A phenylalanine just past the zinc-binding motif was the most distinctive residue of the site, an aromatic ring among valines and a methionine. The target was an ImmA/IrrE family metallo-endopeptidase from Actinomycetes, and the binder a 66-residue minibinder.

Target: MSNIFEGQTVAEIRRRARNDADATATVYWQDGRVPVDPVRIARDMGIQVFSAQLGDDVYGMINGTDSGVEIYVDQDNPEVRQRFTIAHEIGHFVANASSLDGEVNFVERRSDSGAGTSDEIHANEFAASLLMPEQQVRVAHEGSRDVFRLAQMFDVSVPAMRWRLRHLELPAS

Starting design: QFFFFFSEDLSPEILKSALKILKNPMKYLRRYFPNNSDSRGKRIFRKLEKKYEEVEEKLERYEKKQ

All structures, and the effect of every substitution, were computed rather than measured. Substitutions were made in the binder, each variant being built on and compared with the working design, the best so far.

## Variant 1: Phe3Leu

Phe3, in the binder's N-terminal loop, grazed target Arg33. Phe3Leu left predicted affinity essentially unchanged, and phenylalanine stayed. Leucine only brushed target Asp31 and Arg33, suggesting that little depended on this side chain.

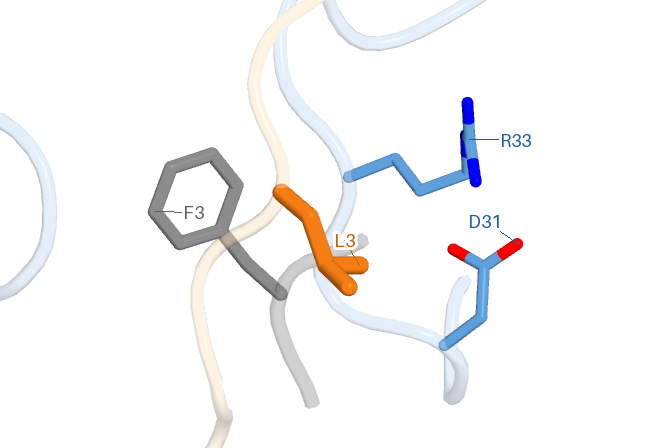
Phe3Leu near target Asp31 and Arg33, with the old side chain gray, the new one orange and target residues blue. The close-ups each come from a single predicted structure, whose polar contacts are dashed; a bond that most other predictions lack is treated as absent in the text.

## Variant 2: Leu48Arg

Leu48, on the binder's second helix, rested against target Tyr28. Leu48Arg was expected to reduce affinity and was discarded. No reliable pose emerged; a charged group may have been unwelcome in this hydrophobic contact.

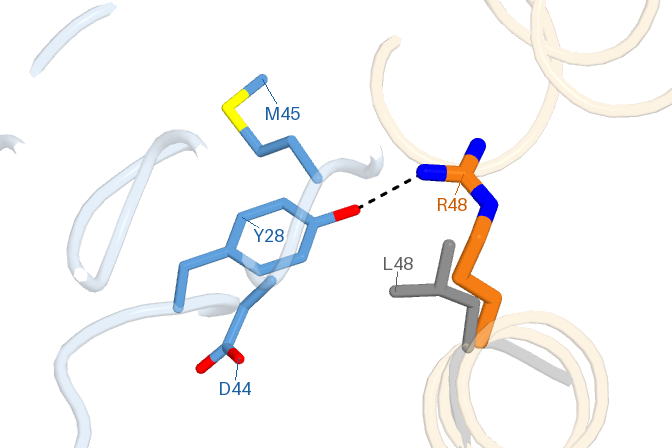
Leu48Arg with target Tyr28, Asp44 and Met45.

## Variant 3: Leu22Gln

On the binder's first helix, Leu22 lay against target Val27. Leu22Gln gave a poorer predicted binder and was dropped. Its placement was uncertain, but an amide was plausibly a worse match for valine's nonpolar surface.

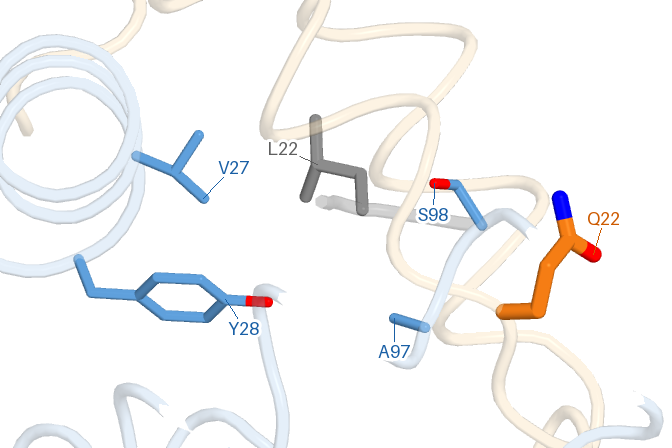
Leu22Gln overlaid on the earlier pose, near target Val27 and Tyr28.

## Variant 4: Phe2Trp

Binder Phe2 made only glancing contact with target Arg33. With Phe2Trp, expected affinity was about the same, so the working design stood. The larger ring reached target Gln136, apparently to no net benefit.

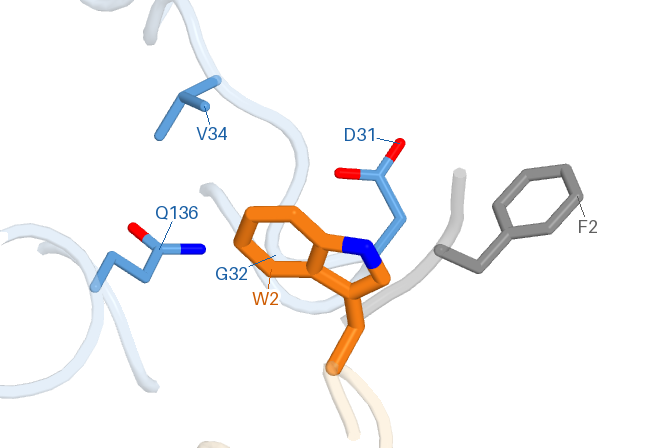
Phe2Trp with target Asp31, Gly32, Val34 and Gln136.

## Variant 5: Phe2Ile

Phe2Ile replaced the same ring at the edge of target Arg33. The variant was neither a better nor a poorer predicted binder and was not kept. Isoleucine found no lasting contact, so position 2 seemed to contribute little.

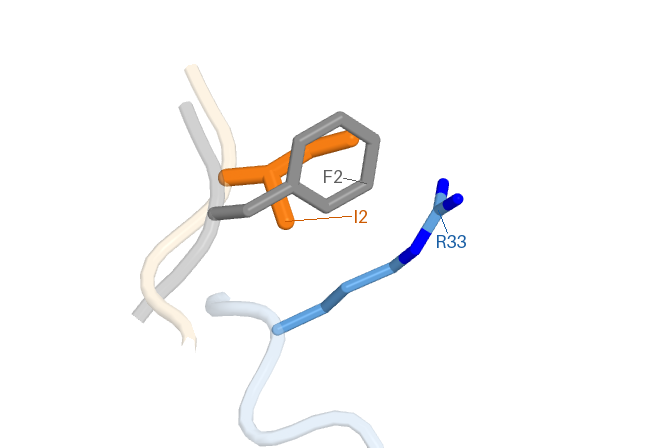
Phe2Ile near target Arg33.

## Variant 6: Phe3His

Phe3His put a more polar ring where phenylalanine had skimmed target Arg33. Predicted affinity held level, and phenylalanine was retained. Histidine made no consistent contact, while binder Ile21 gained one with target Tyr28. The loop again looked tolerant.

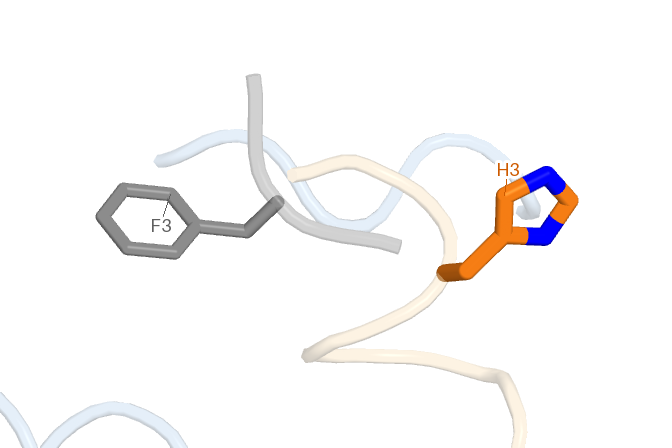
Phe3His, with no target residue close enough to be drawn.

## Variant 7: Leu29Arg

Leu29, on the first helix, lightly touched target Gly46. Leu29Arg was expected to reduce affinity and was set aside. The complex could not be modelled with confidence, and so faint an original contact did not explain the loss.

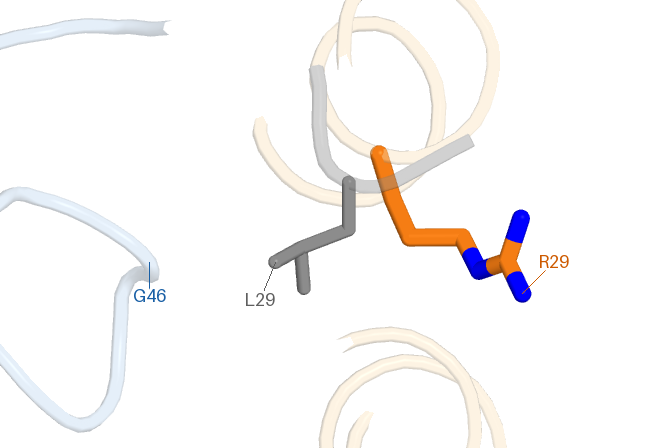
Leu29Arg near target Gly46.

## Variant 8: Ile21Val

Ile21, on the first helix, packed against target Asp20, Ala23 and Val94. Ile21Val was a far better predicted binder and became the working design.

Valine kept target Ala23 and Val94, added Val27 and Tyr28, and hydrogen-bonded to that tyrosine through its backbone. Elsewhere, binder Lys20 formed a salt bridge with target Asp20, and binder Phe3 met target Gly32. Being one carbon smaller may have let the helix seat more snugly.

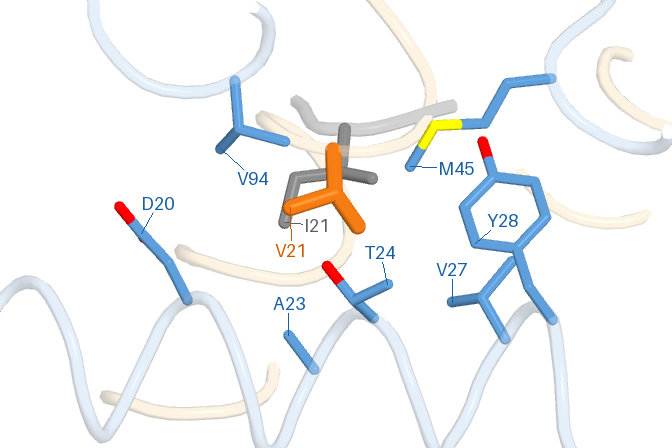
Ile21Val among target Ala23, Val27, Tyr28 and Val94.

## Variant 9: Arg31Asp

Arg31, late in the first helix, brushed target Gly102 and Glu103. Expected affinity fell with Arg31Asp, so arginine stayed. Aspartate held no steady contact, and binder Tyr32 lost its hold on target Thr65 and Ser67. Repulsion from the acidic target Asp101 and Glu103 was a likely cause.

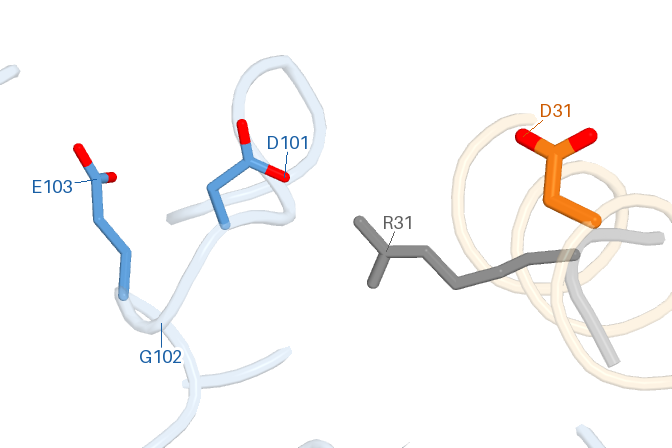
Arg31Asp near target Asp101, Gly102 and Glu103.

## Variant 10: Phe3Met + Leu22Phe

Phe3Met + Leu22Phe altered the residues lying against target Gly32 and Val27, respectively. The pair made a poorer predicted binder and was rejected. Methionine lost the loop contact, whereas phenylalanine still reached target Val27. Binder Tyr28 and Tyr32 lost hydrogen bonds to target backbone, though new interactions with target Glu103 appeared. Neither substitution could be blamed individually.

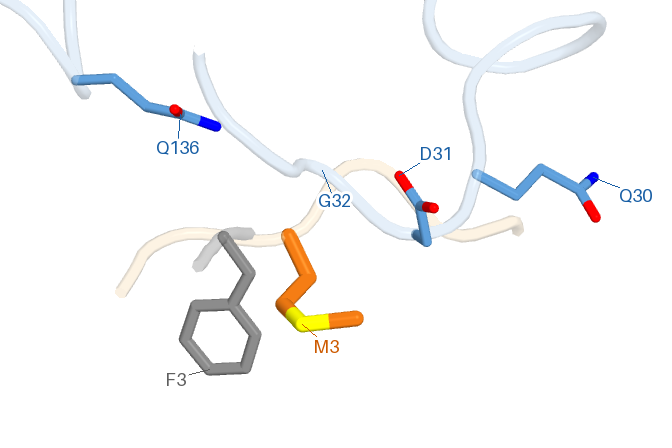
Phe3Met with target Gln30, Asp31, Gly32 and Gln136.

## Variant 11: Phe3Asp + Pro25Arg

Binder Phe3 touched target Gly32, and Pro25, in the first helix, sat against target Met45 and Phe93. Phe3Asp + Pro25Arg was expected to reduce affinity sharply and was abandoned. No dependable pose was found. Arginine's charge may have suited that nonpolar patch badly, but the aspartate could also have contributed.

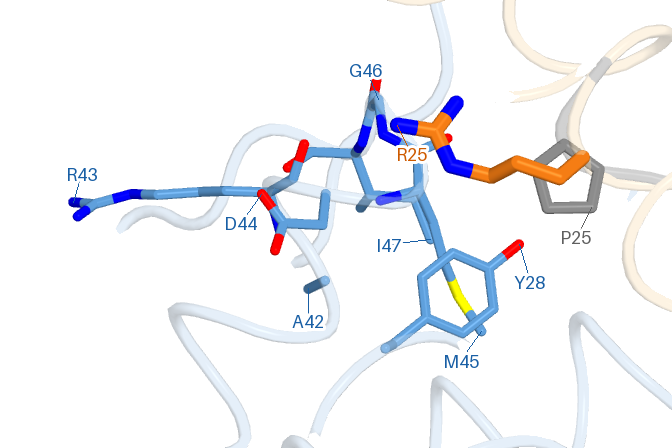
Pro25Arg overlaid on the earlier pose, near target Tyr28, Asp44 and Met45.

## Variant 12: Pro25Gln

Pro25Gln changed only the proline against target Met45 and Phe93. It was expected to enhance affinity and was carried forward.

Glutamine hydrogen-bonded to target Tyr28, and the binder shifted. Its own Tyr28 gained target Asn96 and Leu100, and its Asn24 also reached Leu100. Binder Glu13 lost a hydrogen bond to target Asn19, but binder Lys20 escaped the like charge of target Arg16. The neutral amide probably helped by pairing with the target tyrosine's hydroxyl, and removing proline may have relaxed the helix.

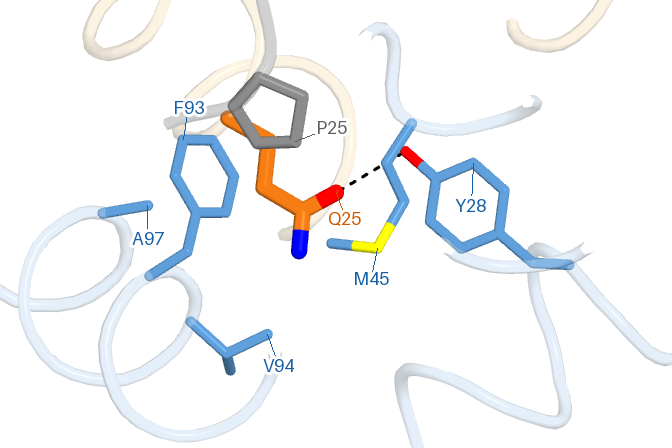
Pro25Gln with target Tyr28, Met45 and Phe93.

## Variant 13: Ile14Gln + Lys51Tyr

Ile14, on the first helix, contacted target Thr26, while Lys51, on the second, lay across target Val27 and Tyr28. Ile14Gln + Lys51Tyr gave a better predicted binder, and both substitutions entered the working design.

Glutamine scarcely touched target Thr26. Tyrosine kept both of lysine's partners and added packing and a hydrogen bond with target Asp44, against which binder Lys47 now also packed. A ring tipped with a hydroxyl seemed suited to this partly nonpolar, partly acidic surface, although neither substitution was tested alone.

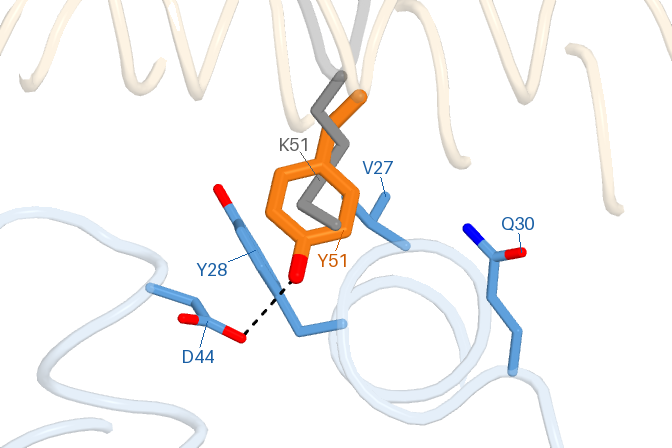
Lys51Tyr with target Val27, Tyr28, Gln30 and Asp44.

## Variant 14: Tyr28Arg + Glu53Ala

Binder Tyr28, on the first helix, nestled among target Phe93, Asn96, Ala97, Leu100 and Val104, hydrogen-bonding to Asn96 and the Gly102 backbone. Binder Glu53 had no regular target partner. Tyr28Arg + Glu53Ala was a far poorer predicted binder and was discarded. The pose was unreliable; the tyrosine's many contacts made its loss the likelier cause.

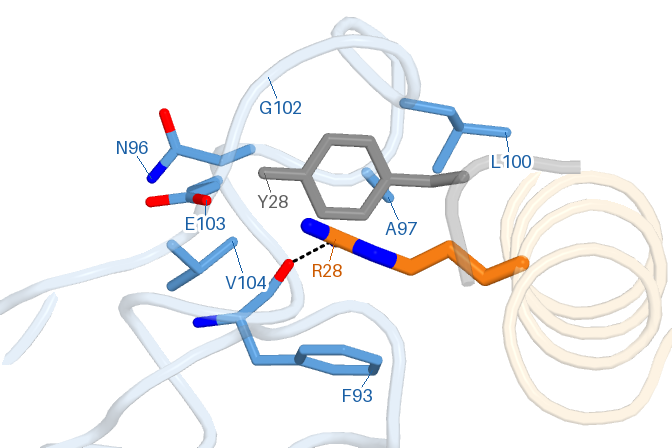
Tyr28Arg with target Phe93, Asn96, Leu100 and Val104.

## Variant 15: Tyr32Gln

Tyr32, ending the first helix, packed against target Gly64, Thr65, Gly68, Val69 and Val104. It hydrogen-bonded to target Glu103 and the Val104 backbone, and its own backbone bonded to that of Gly68. Tyr32Gln was expected to reduce affinity greatly and was not adopted.

Glutamine managed only packing on target Gly68 and a hydrogen bond to the Thr65 backbone. The pose moved, and binder Tyr28 lost its bond to target Asn96. An amide apparently could not bridge the two target loops as tyrosine had.

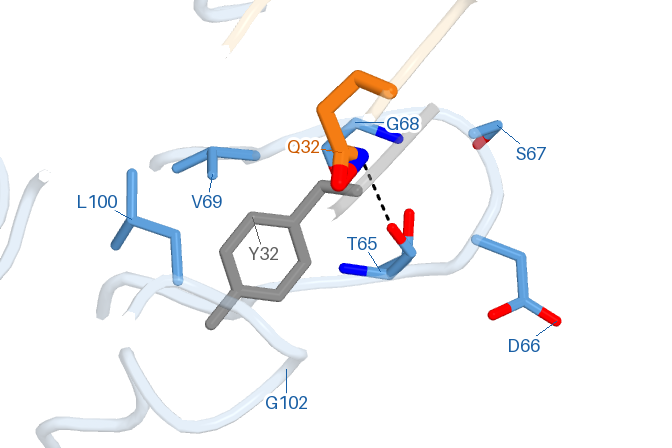
Tyr32Gln with target Thr65, Gly68, Val69 and Gly102.

## Variant 16: Tyr28Arg

Tyr28Arg alone replaced the binder ring lodged among target Phe93, Asn96, Ala97, Leu100 and Val104. Predicted affinity dropped steeply, and tyrosine stayed. Again no trustworthy pose emerged, so Glu53Ala was not needed for a large loss. A flexible, charged chain presumably fitted this mostly nonpolar pocket poorly.

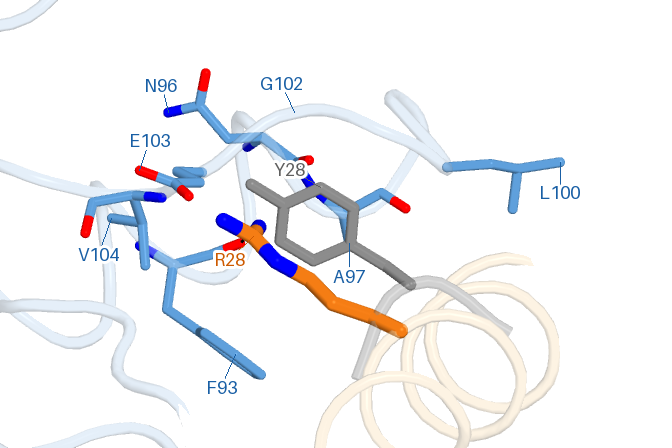
Tyr28Arg with target Phe93, Asn96, Ala97 and Gly102.

## Variant 17: Tyr32Met

Tyr32Met replaced the ring spanning target Gly64, Thr65, Gly68, Val69, Glu103 and Val104. The result was a much poorer predicted binder, and the working design stood. Methionine touched only target Gly68, and binder Tyr28 lost target Asn96. With both a polar and a nonpolar replacement faring badly, tyrosine's flat shape and hydroxyl appeared to matter.

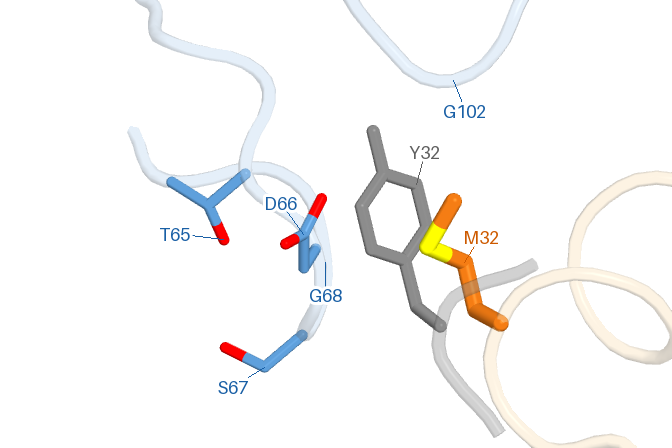
Tyr32Met with target Thr65, Ser67, Gly68 and Gly102.

## The final design and the target's preferences

Variant 13 was the best overall. Carrying Ile14Gln + Ile21Val + Pro25Gln + Lys51Tyr, it was a far better predicted binder than the starting design, with a confidently modelled interface.

Final design: QFFFFFSEDLSPEQLKSALKVLKNQMKYLRRYFPNNSDSRGKRIFRKLEKYYEEVEEKLERYEKKQ

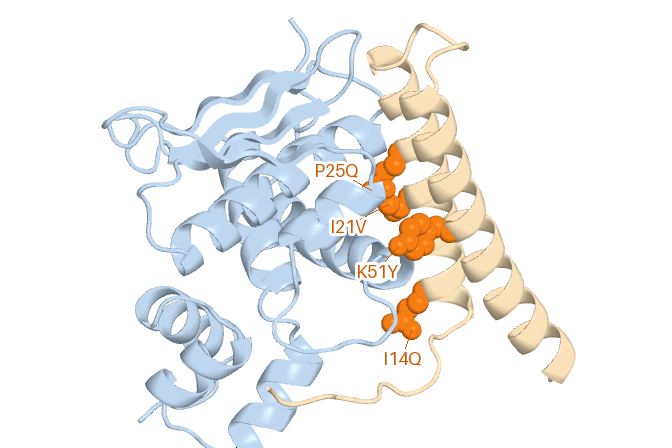
The final complex, with the target pale blue, the binder pale orange and side chains differing from the start as orange spheres.

The predictions favored two binder tyrosines as anchors: Tyr28 in the pocket beside target Phe93, and Tyr32 between the target loops bearing Gly68 and Val104. Each combined ring packing with hydrogen bonds.

Around them, the preferred binder residues were a compact valine at 21 against target Ala23, leucine at 22 against target Val27, and leucine at 48 against target Tyr28 and Met45. Glutamine at 25 supplied a neutral hydrogen-bonding partner for target Tyr28, and arginine at 31 complemented target Glu103. Tyrosine at 51 near target Asp44 was favored only in combination with Gln14. Single substitutions at positions 2 and 3 made little difference.

The predictions argued against replacing either anchor, and against glutamine at 22, aspartate at 31, and arginine at 29, 48 or possibly 25.